# Shaping a nanobody against a VapC family toxin

The surface this nanobody covers is largely helical, with hydrophobic side chains set among polar and charged ones and loops along its edges. It belongs to a VapC family toxin from a type II toxin-antitoxin system of Fibrobacter sp.

Target sequence: MATESSQKLKVYAETTFFSYLTGRLTTDRLVTYRQMLTRSWWTNVAPLCEVFVSQHVIAEAKDGDSEQADKRLSSIAGVSELDGFKPEVIELARKLIDGFAVPKTEGADALHIATAAYYGMDVLLTWNCKHMANPFTLPKTKKILEAAGFACPNVTTPERFMEDQENE

Starting nanobody: QVQLVESGGGLVQAGGTLKLSCAASGSFSRILFMAWYRQAPGKQRELVASINSNRLALYADSVKGRFTISKDNAENTLYLRMNSLKPEDTAVYYCKAFVSSGGVVAEYWGQGTQVTVSS

Structure prediction before any mutation:
Amino acid sequence: MATESSQKLKVYAETTFFSYLTGRLTTDRLVTYRQMLTRSWWTNVAPLCEVFVSQHVIAEAKDGDSEQADKRLSSIAGVSELDGFKPEVIELARKLIDGFAVPKTEGADALHIATAAYYGMDVLLTWNCKHMANPFTLPKTKKILEAAGFACPNVTTPERFMEDQENE
Amino acid sequence: QVQLVESGGGLVQAGGTLKLSCAASGSFSRILFMAWYRQAPGKQRELVASINSNRLALYADSVKGRFTISKDNAENTLYLRMNSLKPEDTAVYYCKAFVSSGGVVAEYWGQGTQVTVSS
Repeated sequence: MATESSQKLKVYAETTFFSYLTGRLTTDRLVTYRQMLTRSWWTNVAPLCEVFVSQHVIAEAKDGDSEQADKRLSSIAGVSELDGFKPEVIELARKLIDGFAVPKTEGADALHIATAAYYGMDVLLTWNCKHMANPFTLPKTKKILEAAGFACPNVTTPERFMEDQENE
Repeated sequence: QVQLVESGGGLVQAGGTLKLSCAASGSFSRILFMAWYRQAPGKQRELVASINSNRLALYADSVKGRFTISKDNAENTLYLRMNSLKPEDTAVYYCKAFVSSGGVVAEYWGQGTQVTVSS
């Protein structure tokens, strides 16, 4: 396989990525597993990509315990920021909710997807499998985005990004 | 419990070609991804290329178009073909693997192989 590209992969990293990147040590094996995968992606993949966030990521990163919020914000420092408040992004998020790809109570999730799609991101990287990286809703998300004229990013987790399905 | 052994380094003139190999052995369920790093004298170790399980290859800007990462899953061997070598490619090249075994993940490094590119 030959990879020939002068353009780096564009990755929108959503808030849960940074939560696992900087989260406190825990005895929960699933949380620890996700933390290790997230740190590995950050160390071994991110330097070869263009990584982006938006105001929506930053706003969510400020929430909760102040010490943990500071750690998340520190890890975001220096990451390129997309304007997630453009009217076109807000309208696209509304279409995702109106089309039932994202529940109306989850406006922030819709904004992440809309921001990534509007700016032509290759990947939306998230641990939110309930409302974003959800195989049961992603076909609907893709349909709505394409009807609005946007390609759907690969909405995935660090684990799925790394997994070998060598067709194998 | 996983060992990574690099080979294929050496001395080469500028413009030359080398192919590095990294053989993985030991007890593991699955290699999630592999990468090449390098460290020039007096500098920090830097990521050169990575390849995930689906053979998506990513490269540092300084090596794009000249280096090709690949892996042979049957042999659990990672390769780095380096063409059009420049003196600034001189470094110790390290193989890294991120592996899963029984729901536990770990990172492993090889010992490194020296690449020297003379002008």

Numbering is sequential along each chain, not by an antibody scheme. The site includes a helical stretch from target R29 to L48 and a region near the C terminus around F161 and M162. Every structure and outcome here is a computed prediction, with no laboratory measurement behind it. Each design is made from, and compared with, the best so far, called the working design.

## Design 1: Position 104

Q: Binder V104, in CDR3, only grazes target R29. What follows from V to E at position 104?

A: Predicted affinity is essentially unchanged, and the substitution is not kept. The glutamate forms a salt bridge with R29, and binder S53 gains a backbone hydrogen bond to target M162. However, the salt bridge from binder K71 to target D164 disappears, so gains and losses may cancel.

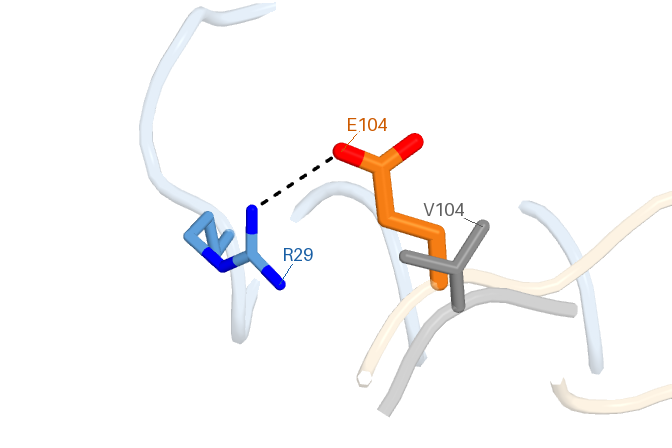
V to E at position 104 beside target R29, with the old side chain gray, the new one orange and target residues blue. The close-ups each come from a single predicted structure, whose polar contacts are dashed; the text counts only contacts that most of the models share.

## Design 2: Position 107

Q: Binder E107, in CDR3, lies lightly against target S40 and N44. How does E to L at position 107 fare?

A: It is predicted to weaken binding and is dropped. The complex has no reliable pose from which to read contacts. Leucine's side chain cannot form hydrogen bonds, so it plausibly suits these polar neighbors less well.

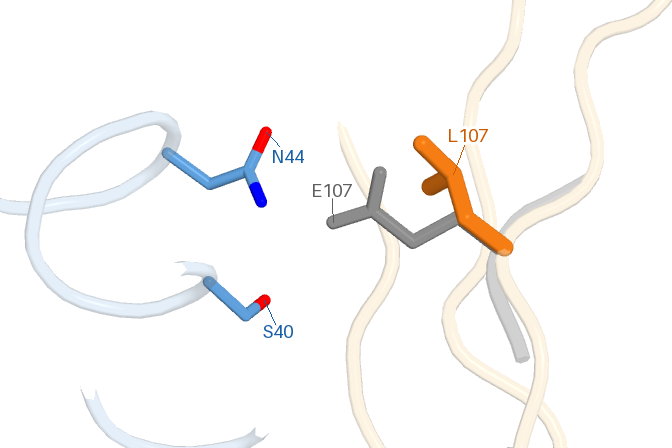
E to L at position 107 near target S40 and N44, with the variant overlaid on the earlier pose.

## Design 3: Position 58

Q: In CDR2, binder L58 packs against target L48. What does L to H at position 58 do?

A: The modelled interface deteriorates, so leucine stays. The binder's placement becomes uncertain. A likely reason is that a flat, polar ring is a poor partner for the target's leucine.

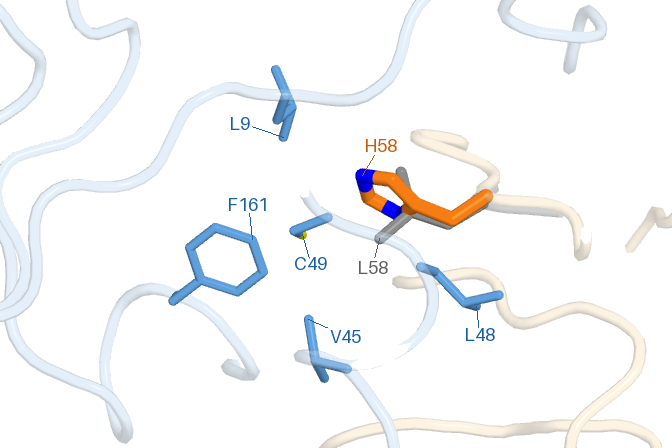
L to H at position 58 among target L9, V45, L48, C49 and F161.

## Design 4: Position 33

Q: Binder F33, in CDR1, rests on target N44 and M162. What comes of adding a hydroxyl, with F to Y at position 33?

A: Predicted affinity decreases, and the working design stands. No dependable pose emerges, but this spot may lack room for the added bulk or a partner for the polar group.

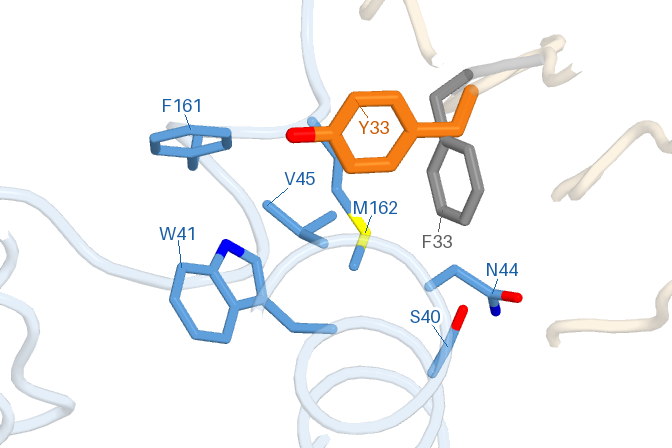
F to Y at position 33 near target S40, W41, N44, V45, F161 and M162.

## Design 5: Positions 50, 55 and 107

Q: In CDR2, binder S50 brushes target N44 and L48, and binder R55 has no consistent partner. Binder E107 sits lightly by target S40 and N44. What results from S to V at position 50, R to Q at position 55 and E to K at position 107?

A: The combination is computed to be unfavorable and is discarded. Its pose is uncertain, and no single substitution can be blamed, although the charge reversal at 107 removes the same glutamate as design 2.

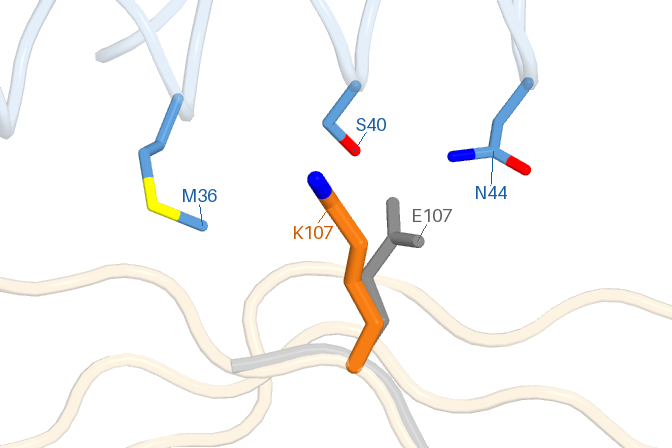
E to K at position 107 near target M36, S40 and N44, with the variant overlaid on the earlier pose.

## Design 6: Positions 55, 58 and 103

Q: Binder R55 makes no lasting contact, binder L58 leans on target L48, and binder G103 in CDR3 skims target R29 and Y33. What about R to K at position 55, L to F at position 58 and G to P at position 103?

A: Together they are predicted to impair binding, and none is kept. Without a trustworthy pose, the cause stays open: phenylalanine might crowd target L48, or proline might distort CDR3.

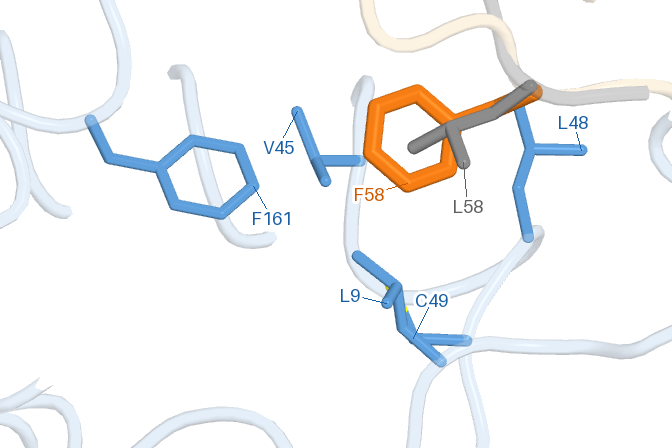
L to F at position 58 among target L9, V45, L48, C49 and F161.

## Design 7: Positions 102, 104 and 105

Q: In CDR3, binder G102 and V104 graze target R29, while binder V105 packs on target Y33 and M36. How does the interface respond to G to N at position 102, V to E at position 104 and V to L at position 105?

A: The modelled interface improves, and all three enter the working design. Binder L105 keeps both contacts and also reaches target L37. Neither N102 nor E104 holds a steady contact, and the salt bridge from binder K71 to target D164 is lost. Fuller hydrophobic packing by leucine is a plausible explanation, but this design does not isolate it.

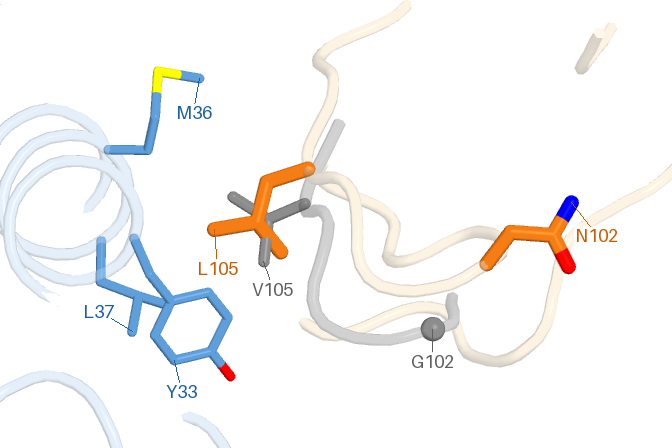
V to L at position 105 and G to N at position 102, shown with target Y33, M36 and L37.

## Design 8: Position 55

Q: Binder R55 now brushes A2, T3 and E166 at the two ends of the target chain. What is the effect of R to H at position 55?

A: Predicted binding stays about level, so arginine remains. The histidine packs on target E168, the last residue. Chain ends are often mobile, which may make such a contact worth little.

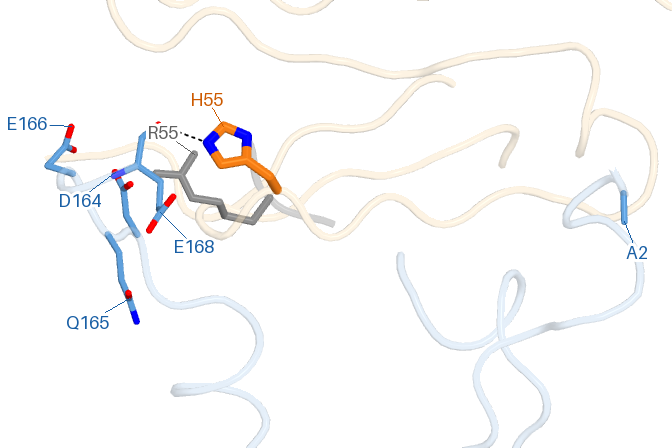
R to H at position 55 near target A2, D164, Q165, E166 and E168.

## Design 9: Position 56

Q: Binder L56, in CDR2, packs against target F161. Where does L to D at position 56 lead?

A: Predicted affinity decreases sharply, and the substitution is rejected. The binder no longer settles into a clear pose. Aspartate presumably gives up the hydrophobic contact and puts a charge against the aromatic ring.

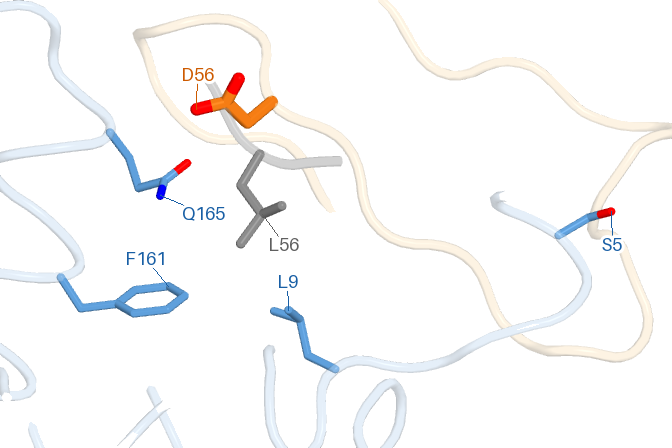
L to D at position 56 near target S5, L9, F161 and Q165.

## Design 10: Position 98

Q: Binder F98, in CDR3, contacts target L37, S40 and M162. What happens with F to L at position 98?

A: This is predicted to strengthen binding greatly, and it joins the working design. Leucine keeps S40 and M162 but lets go of L37. Binder E104 gains a salt bridge with target R29 and binder E107 a hydrogen bond to target S40, while binder Y59 loses its packing on target E4. The smaller side chain may let CDR3 sit more snugly along the helix.

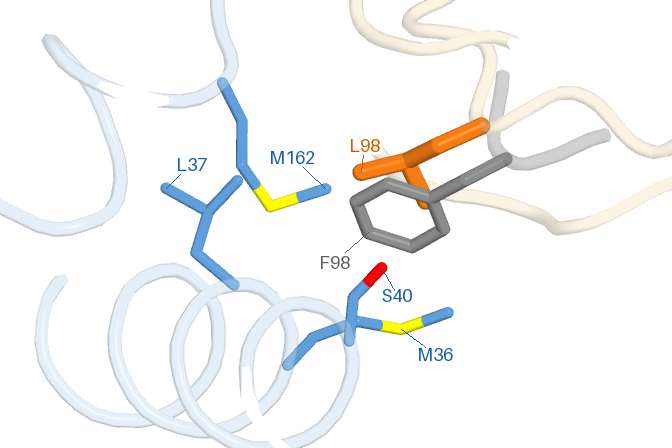
F to L at position 98 beside target M36, L37, S40 and M162.

## Design 11: Position 56

Q: Binder L56 still rests on target F161. What does L to V at position 56 bring?

A: The substitution is computed to be unfavorable, and leucine is retained. Valine makes no steady contact. The salt bridge from binder E104 to target R29 also goes, as does a hydrogen bond from binder E107 to target N44. Though hydrophobic, valine is probably too short to reach F161.

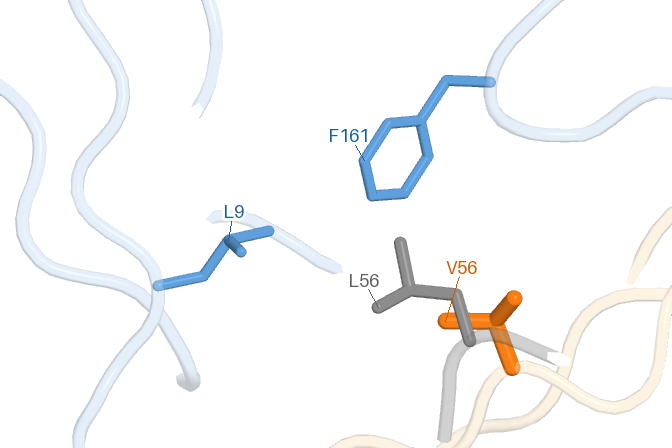
L to V at position 56 near target L9 and F161.

## Design 12: Positions 32, 50 and 56

Q: Binder L32, in CDR1, lightly touches target Y33, L37, M162 and E163. Binder S50 grazes target N44 and L48, and binder L56 packs on target F161. What follows from L to F at position 32, S to G at position 50 and L to Y at position 56?

A: The modelled interface deteriorates, and the set is abandoned. Binder F32 packs on target L37, M162 and E163, while G50 only brushes target L48. Binder Y56 packs on target L9, V123 and F161 and hydrogen-bonds to target N154. These richer contacts do not explain the decline, and no one substitution can be singled out.

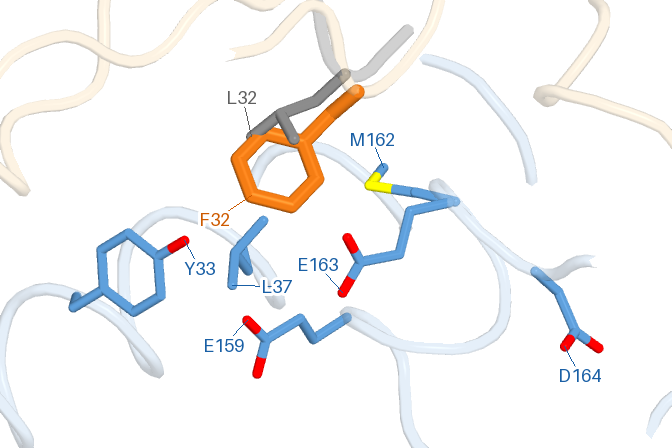
L to F at position 32 near target Y33, L37, E159, M162, E163 and D164.

## Design 13: Position 56

Q: With binder L56 lying against target F161, how does L to A at position 56 turn out?

A: It is predicted to impair binding and is not adopted. Alanine finds no lasting partner, and the salt bridge from binder E104 to target R29 is lost. As with valine, the likely problem is too little reach toward F161.

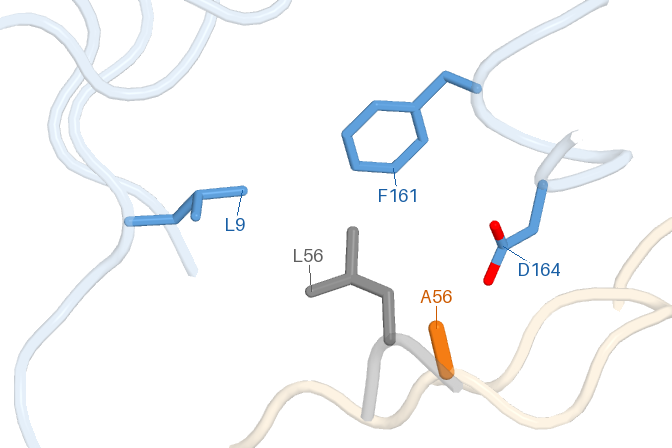
L to A at position 56 near target L9, F161 and D164.

## Design 14: Position 52

Q: Binder N52, in CDR2, hydrogen-bonds to the backbone of target F161 and packs on F161 and M162. What comes of N to T at position 52?

A: Predicted affinity increases, and the working design takes on T52. Threonine packs on F161 without that hydrogen bond, while binder S50 gains one to the backbone of target N44. A compact, partly hydrophobic side chain may seat CDR2 better here.

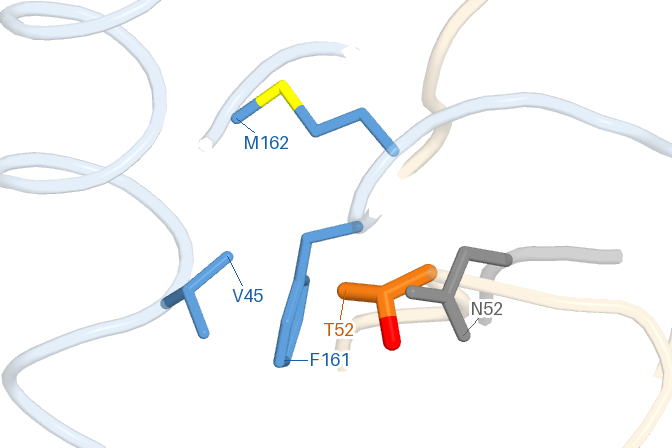
N to T at position 52 beside target V45, F161 and M162.

## Design 15: Positions 33, 52 and 58

Q: Binder F33 packs on target N44, V45 and M162, binder T52 on target F161, and binder L58 on target L9 and L48. What results from F to N at position 33, T to R at position 52 and L to Y at position 58?

A: The trio is predicted to weaken binding severely and is set aside. No reliable pose is found. All three bring more polar groups to a largely hydrophobic patch, and two add bulk, but their separate effects are unknown.

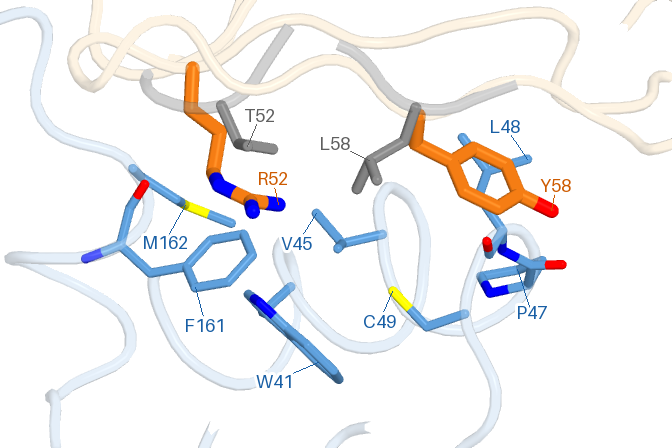
T to R at position 52 and L to Y at position 58, overlaid on the earlier pose near target V45, L48, F161 and M162.

## Design 16: Position 33

Q: Binder F33 sits against target N44, V45 and M162. How does F to L at position 33 compare?

A: The modelled interface improves markedly, and L33 is carried forward. Leucine keeps N44 and M162 but leaves V45. Binder R30 gains a hydrogen bond to target Y33, and binder N54 gains hydrogen bonds to the backbone of target F161 and M162. A smaller hydrophobic residue may let the neighboring loops close in, which would also fit the poorer result with tyrosine.

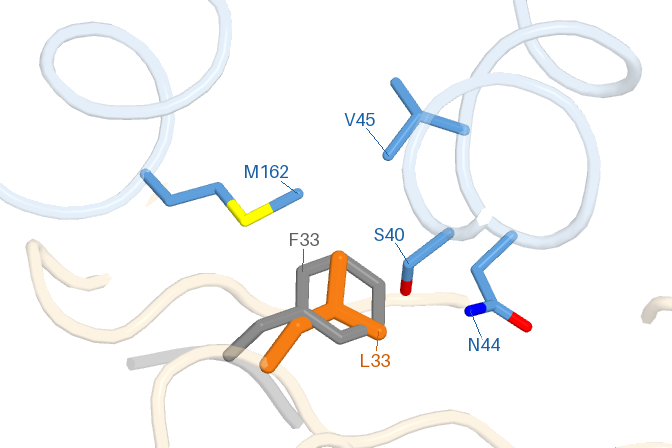
F to L at position 33 near target S40, N44, V45 and M162.

## Design 17: Position 30

Q: Binder R30, in CDR1, hydrogen-bonds to target Y33 and forms a salt bridge with target E163. What does R to G at position 30 do?

A: Predicted affinity hardly moves, and the working design keeps arginine. Glycine holds neither contact, though binder S53 gains a hydrogen bond to the backbone of target M162. The arginine's interactions may add little, or the new bond may offset their loss.

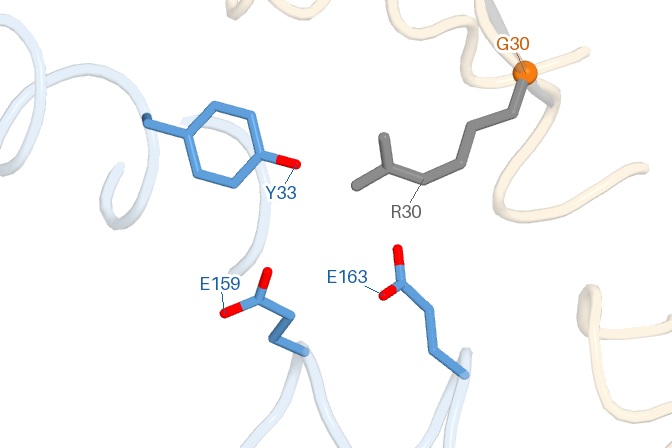
R to G at position 30 near target Y33, E159 and E163.

## Design 18: Position 59

Q: Binder Y59, in CDR2, makes only glancing contact with target L48. What is the effect of Y to I at position 59?

A: It is computed to be strongly unfavorable, so tyrosine stays. Isoleucine has no steady target contact, but so small a loss does not explain the result. Tyrosine may support the nanobody's own structure around CDR2.

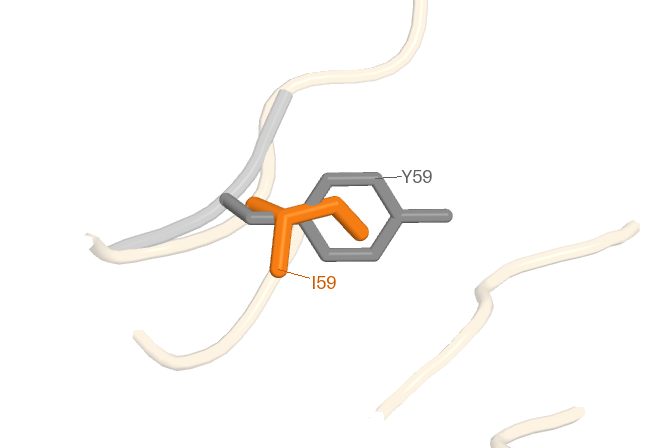
Y to I at position 59, with the old binder overlaid on the new pose and no target residue near enough to draw.

## What this target wants from a binder

The best overall is design 16, predicted to bind far more strongly than the start and modelled with a confident interface. It carries F to L at positions 33 and 98, N to T at 52, G to N at 102, V to E at 104 and V to L at 105.

Final nanobody: QVQLVESGGGLVQAGGTLKLSCAASGSFSRILLMAWYRQAPGKQRELVASITSNRLALYADSVKGRFTISKDNAENTLYLRMNSLKPEDTAVYYCKALVSSNGELAEYWGQGTQVTVSS

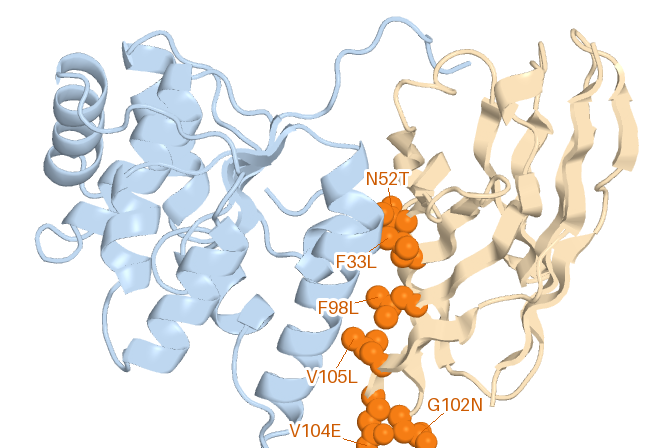
The final complex, with the target pale blue, the binder pale orange and side chains that differ from the start as orange spheres.

The predictions favor medium-sized hydrophobic side chains at the heart of the interface. Leucines at binder positions 33 and 98 flank target M162, and each is predicted to do far better than phenylalanine. Target F161 is best served by leucine at binder 56 and compact threonine at 52. Binder L47 and L58 cover target L48, while binder L105, adopted as part of a group, spans target Y33, M36 and L37.

Polar groups complete the modelled fit. Binder Y37, S50, K96 and E107 hydrogen-bond to target N44, and binder S53 and N54 engage the backbone around target M162. Peripheral charges seem to matter less, since adding a salt bridge at 104 or removing one at 30 leaves predicted affinity about level.

The predictions argue against aromatic bulk at binder 33 and 98, short or charged residues at 56, histidine at 58 and leucine at 107. They also favor keeping Y59, despite its scant contact with the target.